Mutating a nanobody against a WYL domain-containing protein

The surface covered by this nanobody was mostly loop, with a little strand alongside. One stretch carried a tryptophan among polar and charged side chains, and another mixed acidic and hydrophobic ones. Both belonged to a WYL domain-containing protein from Sphingomonadaceae.

The target sequence was: MDDTRLKLMEAIARKRLVTAHYNGQVLTLAPHLLFERRGDLFISALNLNKSWRSDEDPRLGHFKLDGLASIELSEEEFDPLPGFEPAPPREEDTPLLAV

The starting nanobody was: QVQLQESGGGLVEAGGSLRLSCLGSGLFSRLYNSGWFRQAPGKEREFVASINVISIETNYADSVKGRFTISRDNAKNTVYLQMSSLKPEDTAVYYCAGGSVLASRVWGQGTQVTVSS

Structure prediction before any mutation:
Amino acid sequence: MDDTRLKLMEAIARKRLVTAHYNGQVLTLAPHLLFERRGDLFISALNLNKSWRSDEDPRLGHFKLDGLASIELSEEEFDPLPGFEPAPPREEDTPLLAV
Amino acid sequence: QVQLQESGGGLVEAGGSLRLSCLGSGLFSRLYNSGWFRQAPGKEREFVASINVISIETNYADSVKGRFTISRDNAKNTVYLQMSSLKPEDTAVYYCAGGSVLASRVWGQGTQVTVSS
Repeated sequence: MDDTRLKLMEAIARKRLVTAHYNGQVLTLAPHLLFERRGDLFISALNLNKSWRSDEDPRLGHFKLDGLASIELSEEEFDPLPGFEPAPPREEDTPLLAV
Repeated sequence: QVQLQESGGGLVEAGGSLRLSCLGSGLFSRLYNSGWFRQAPGKEREFVASINVISIETNYADSVKGRFTISRDNAKNTVYLQMSSLKPEDTAVYYCAGGSVLASRVWGQGTQVTVSS
């Protein structure tokens, strides 16, 4: 949906948190990167719902836009992950927008 | 910025109880994750417990399940670790940690817990 894409692009450009419905859950995300894979759109985002289960550092997750619904921008801003580089997960992926 | 300060550590006999407190200053309400970690001499730091206020989830290391309880009081800017049935192997420096909208965790300075047999 174009509205979902535009909202996520705004969130990345302004470094804003978003809420979204995904797999029956409401997630709070910090979107860092929008990229394309074989004609599908994805974001790399920090999932603030994930609780710690070990001493591992937090990592970006990858979310297909088709699976995200009801995107709402939060008033709250985020700082990008330290050391973040706008490199998508695979060589065939095309980066479109990054924080 | 958030600063964390642990308290409540000390010397306790095996089988005893202690309650650790982690007082946050600054933007404590922006800590979506909070947790406790520990490091015994000569060992790597290990996860003990966590609480996430967005997902309303708590997690515990297997070694402490049923004995330790994490909780959070937002009005007091405090995270607690209630420790019961303490064992000598629980002896460690306990660190409070918080996760904000920043990826890097914020750490306290640590509090020593010593469990004597």

Every structure and binding outcome here came from prediction, and nothing was measured. Residues are numbered sequentially along each chain, not by an antibody scheme, and all mutations were in the binder.

Trial 1 combined Ile54 to Val, Ala103 to Thr and Arg105 to Ser, and was predicted to reduce affinity greatly. Originally, Ile54 in CDR2 lay against target Thr28, Leu48 and Asn49. In CDR3, Ala103 touched target Leu81, and Arg105 formed salt bridges with target Asp55 and Asp57. The variant could not be placed reliably, leaving the cause open, and the starting design stayed.

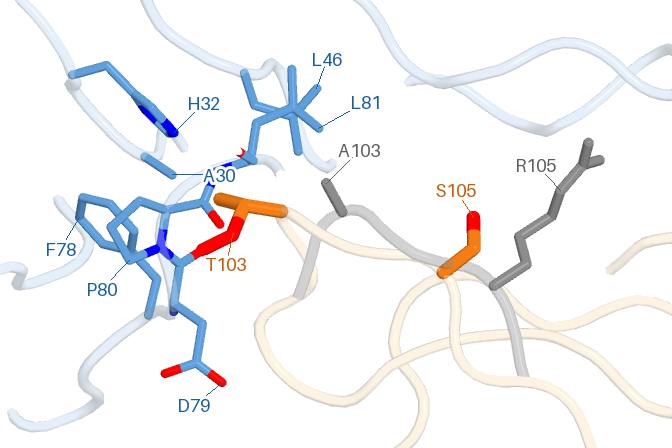
Ala103 to Thr and Arg105 to Ser, with old side chains gray, new ones orange, and target residues, including Asp79 and Leu81, blue. Only one of the repeated predictions is pictured each time, with dashes for its possible hydrogen bonds; only those that persist from model to model count as bonds in the text.

In trial 2, with Asn33 to His, Gly99 to Tyr and Ser104 to Val installed, the nanobody was modelled as a far inferior binder. Asn33 in CDR1 had hydrogen-bonded to the backbone of target Lys50 and rested on Trp52. Gly99 and Ser104 had grazed target Trp52 and Pro82, respectively. Added bulk may have crowded the interface, but there was no dependable structure to check.

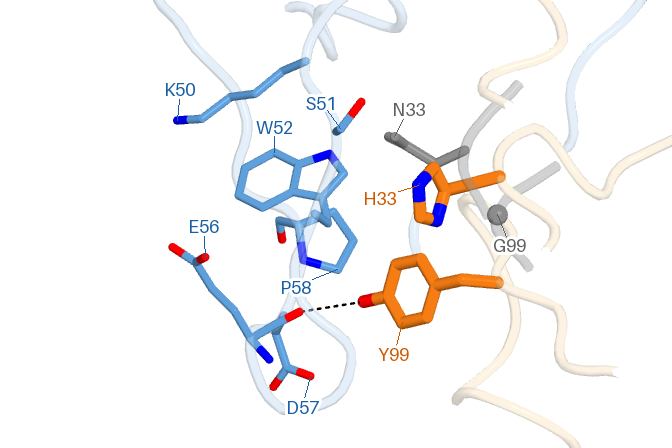
Asn33 to His and Gly99 to Tyr, with target Lys50, Trp52 and Pro58.

Trial 3, Tyr32 to Met, made a poorer predicted binder than the starting design. Both side chains at this CDR1 position touched target Leu48, though binder Val101 lost contact with target Glu76. A rigid ring may suit that leucine better than a flexible chain.

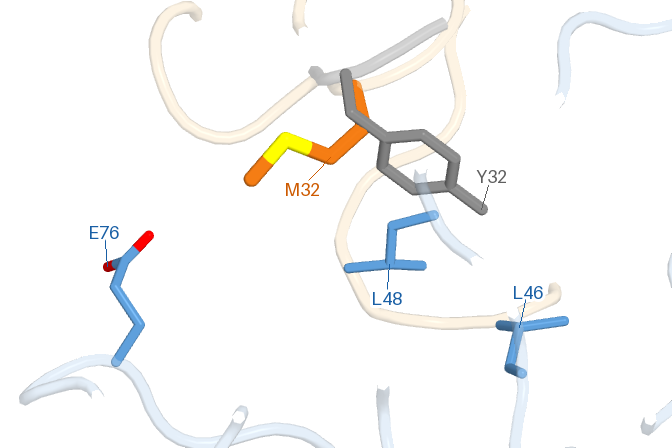
Tyr32 to Met, with target Leu46, Leu48 and Glu76.

Trial 4 paired Tyr32 to Gln with Ser104 to Gly, and binding was expected to be weaker. The polar glutamine hardly reached target Leu48, and binder Arg105 lost its salt bridge to target Asp57. This again suggested a role for the ring, and the tyrosine stayed.

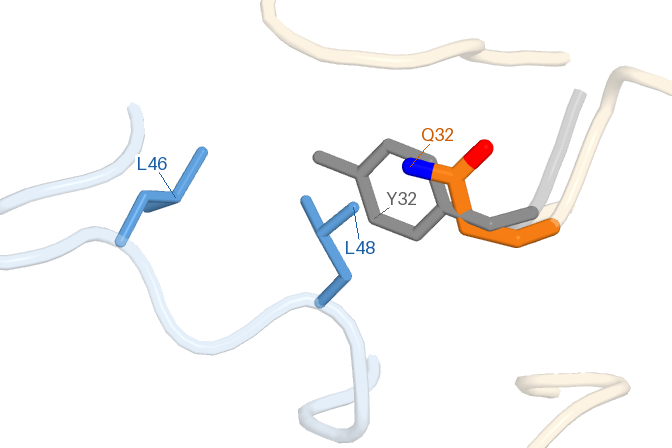
Tyr32 to Gln, with target Leu46 and Leu48.

Trial 5, Asn59 to Leu with Leu102 to Arg, enhanced predicted affinity. In CDR2, Leu59 traded hydrogen bonds to target Ser51 and Arg53 for packing against them. In CDR3, Arg102 kept the leucine's contact with target Asp79 and added a salt bridge, a natural match for an acidic neighbour. Either could have been responsible, and both were carried forward.

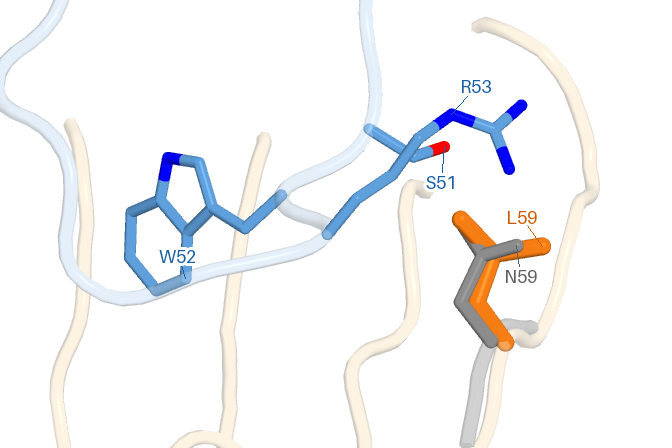
Asn59 to Leu, with target Ser51, Trp52 and Arg53.

Trial 6 installed Ile54 to Val, Leu59 to Asn and Gly99 to Arg, giving an inferior binder in the prediction. Val54 no longer reached target Thr28, and Asn59 recovered its hydrogen bonds. Arg99 lay against target Trp52 and Pro58 and bonded to the Glu56 backbone. These contacts did not readily explain the decline, and the variant was dropped.

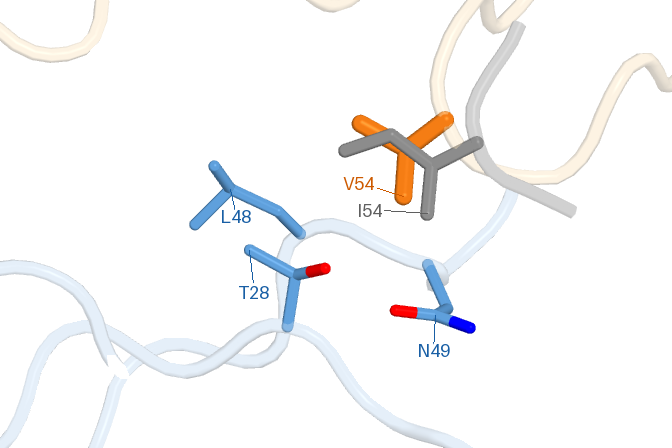
Ile54 to Val, with target Thr28, Leu48 and Asn49.

In trial 7, Leu59 to Asn, Ala103 to Val and Arg105 to Ser made a much poorer predicted binder than the best design so far. The replaced residues had touched both target stretches, including Arg53, Asp55 and Leu81. No trustworthy complex emerged to show which change mattered.

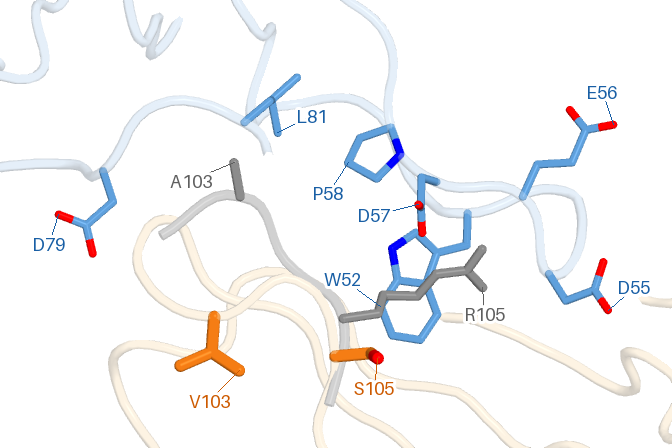
Arg105 to Ser and Ala103 to Val, with target Asp55, Asp57 and Leu81.

Trial 8 brought Ser34 to Asn, Asn52 to Asp and Arg105 to Asn, and binding was expected to be far weaker. Ser34 had skimmed target Trp52, while binder Asn52 had hydrogen-bonded to the target backbone at Leu48, Asn49 and Lys50. An aspartate side chain cannot donate such bonds, a plausible cost, but the Arg105 charge went too and the variant's placement was uncertain.

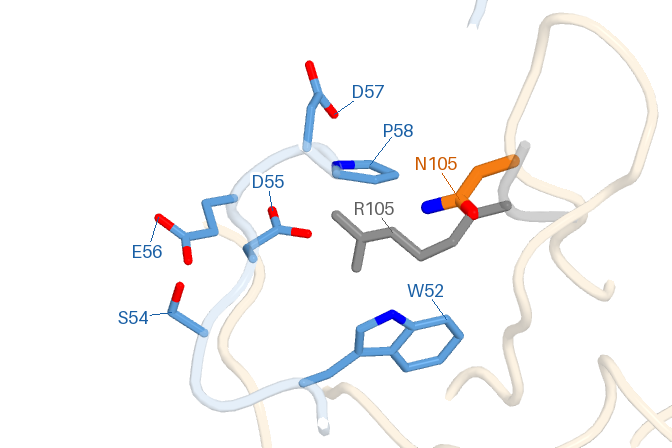
Arg105 to Asn, laid onto the earlier design's pose, with target Trp52, Asp55 and Asp57.

Trial 9 combined Gly99 to Arg, Val101 to Thr and Ser104 to Gly, and raised computed affinity. Arg99 again reached target Trp52, Pro58 and the Glu56 backbone, bringing positive charge to an acidic loop. Thr101 exchanged packing on target Leu17 and Phe78 for a backbone-to-backbone hydrogen bond with Asp79, while Gly104 made no lasting contact. In the framework, Trp107 gained contact with target Asp55 as Arg45 lost its salt bridge there. The mutations were kept together, their separate effects unknown.

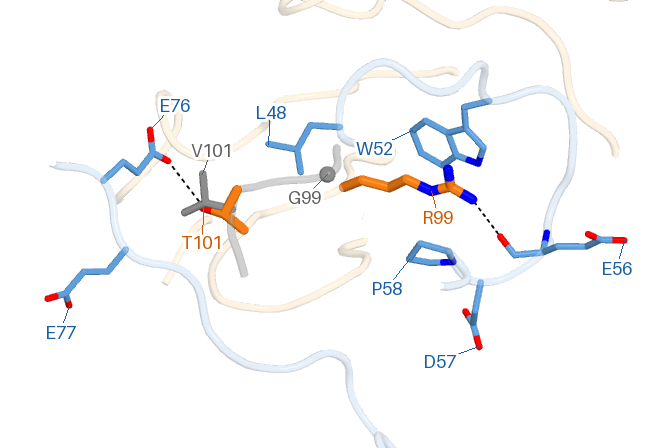
Val101 to Thr and Gly99 to Arg, with target Trp52, Glu56, Pro58 and Glu76.

In trial 10, with Ser50 to Tyr installed, the nanobody was predicted to be a far inferior binder. This CDR2 position kept its packing and backbone hydrogen bond with target Trp52 and added contact with Ser51. However, binder Phe37, Ala97 and Arg99 all lost touch with that tryptophan, suggesting that the large ring had displaced it from its pocket.

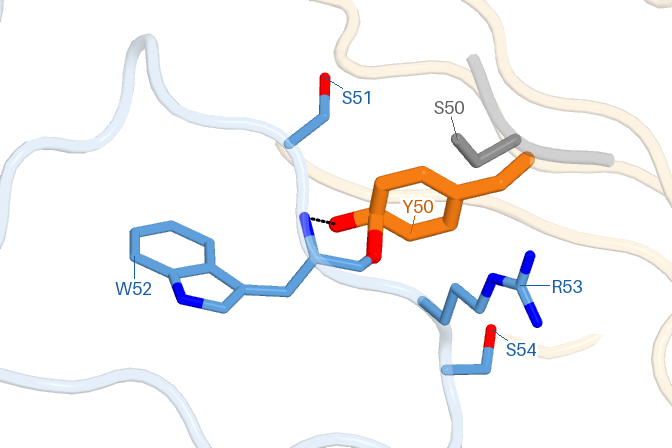
Ser50 to Tyr, with target Ser51, Trp52 and Arg53.

Trial 11, Arg99 to Tyr, gave a poorer modelled binder than the best design so far. Tyrosine still lay against target Trp52 and Pro58 but lacked the bond to the Glu56 backbone, and binder Trp107 left target Asp55. Arginine apparently offered more than bulk, and it stayed.

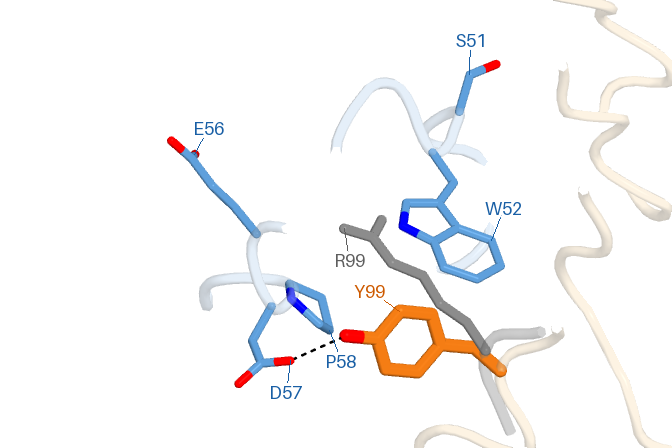
Arg99 to Tyr, with target Trp52, Glu56 and Pro58.

Trial 12 introduced Arg30 to Asn, Ala97 to Leu and Thr101 to Arg, and the prediction pointed to weaker binding. Asn30 gave up a salt bridge to target Glu76, while Arg101 formed one. Leu97 touched target Asp55 instead of Trp52, and binder Asn33, Phe37 and Ser50 also lost interactions with the tryptophan. Disturbing that pocket may have outweighed the new contacts.

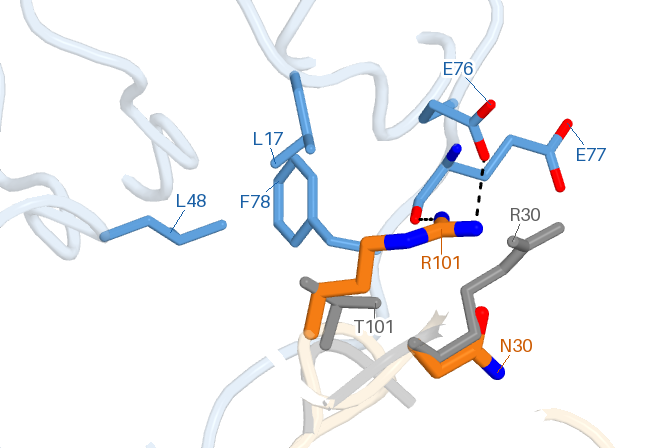
Thr101 to Arg and Arg30 to Asn, with target Glu76, Glu77 and Phe78.

Trial 13, Gly35 to Asp with Asn52 to Asp, sharply reduced predicted affinity. Gly35 had sat at the edge of target Trp52, and binder Asn52 had bonded to the backbone of target Leu48 and Lys50. Negative charge could be costly in either place, though no reliable pose supported that inference.

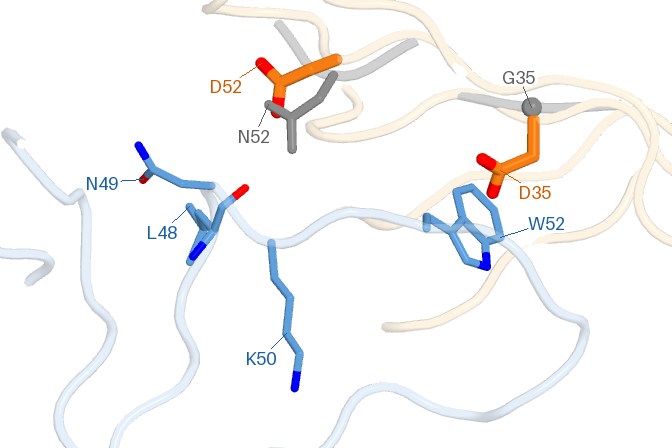
Asn52 to Asp and Gly35 to Asp, laid onto the earlier design's pose, with target Leu48, Lys50 and Trp52.

In trial 14, with Glu57 to Gly alone, the nanobody was computed to be a much inferior binder. This CDR2 position lost its hydrogen bond to target Ser51, and binder Ser50 stopped packing against target Trp52. The missing bond may have mattered, or glycine may have loosened the loop. The glutamate stayed.

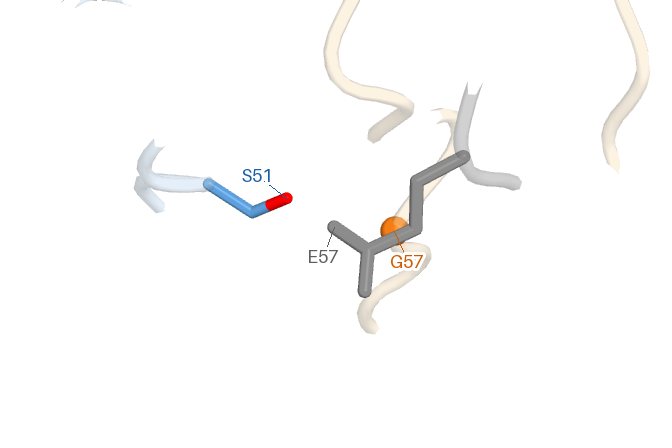
Glu57 to Gly, with target Ser51.

In trial 15, Arg30 to Thr and Ile54 to Val made a better predicted binder than the best design so far. Thr30 in CDR1 gave up the salt bridge to target Glu76, and Val54 touched target Leu48 but no longer Asn49. Binder Arg102 gained contact with target Phe78. These changes, mostly losses, did not clearly explain the gain, but both mutations were carried forward.

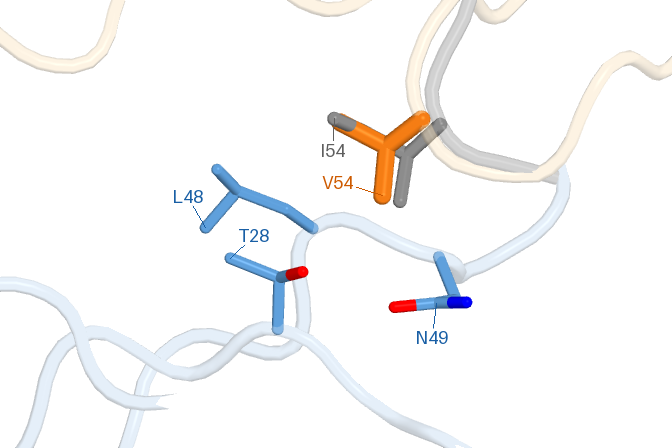
Ile54 to Val, with target Thr28, Leu48 and Asn49.

Trial 16 changed Arg105 to Thr, and binding was expected to be stronger. The salt bridges to target Asp55 and Asp57 disappeared, leaving only glancing contacts, while binder Ser50 regained packing on target Trp52 that it had lost in trial 15. Perhaps Arg99, now serving the same acidic loop, made Arg105 dispensable. The earlier serine and asparagine variants had lacked Arg99 and carried other mutations, so they had never shown Arg105 to be essential. The threonine was kept.

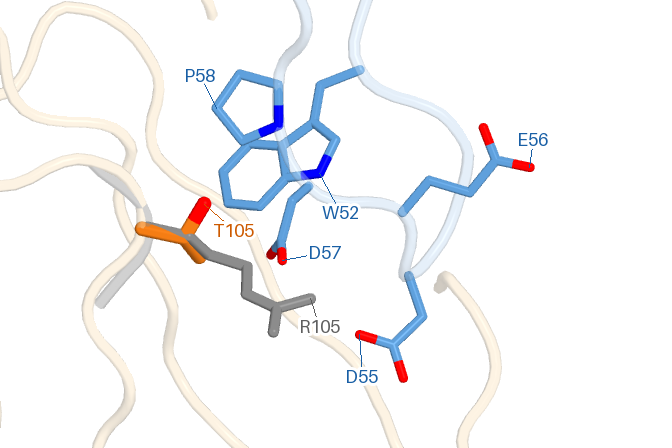
Arg105 to Thr, with target Trp52, Asp55, Asp57 and Pro58.

That design was the best overall, predicted to bind far better than the start. It carried Arg30 to Thr, Ile54 to Val, Asn59 to Leu, Gly99 to Arg, Val101 to Thr, Leu102 to Arg, Ser104 to Gly and Arg105 to Thr.

Its sequence was: QVQLQESGGGLVEAGGSLRLSCLGSGLFSTLYNSGWFRQAPGKEREFVASINVVSIETLYADSVKGRFTISRDNAKNTVYLQMSSLKPEDTAVYYCAGRSTRAGTVWGQGTQVTVSS

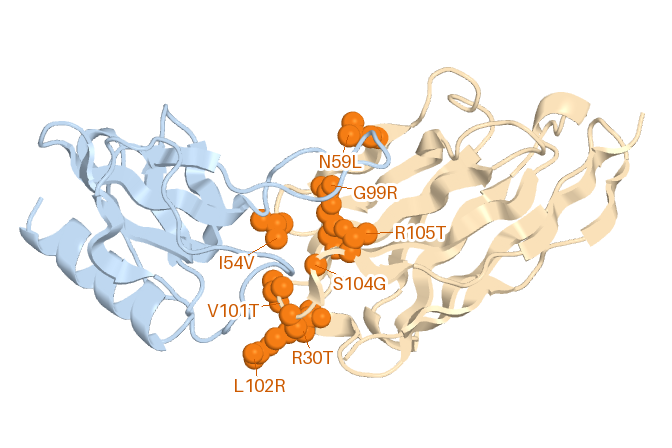
The final complex, with the target pale blue, the binder pale orange and the side chains that differ from the start as orange spheres.

Above all, the predictions favored a snug pocket for target Trp52, lined by binder Asn33, aromatic Phe37 and Phe47, small Ser50 and Ala97, and Arg99, which also bonded to the target backbone. Around it, they favored Tyr32 against target Leu48, a hydrogen-bond donor at binder position 52, and Glu57 bonded to target Ser51. Leu59 against target Arg53, Thr101 beside target Asp79, and Arg102 paired with target Glu77 and Asp79 were also favored, though only in combinations.

The predictions disfavored bulk at binder position 50, glycine at 57, replacing the ring at 32, and combinations placing leucine at 97 or aspartate at 35 or 52. Salt bridges alone were a poor guide, since those from binder positions 30 and 105 were lost as predicted binding improved.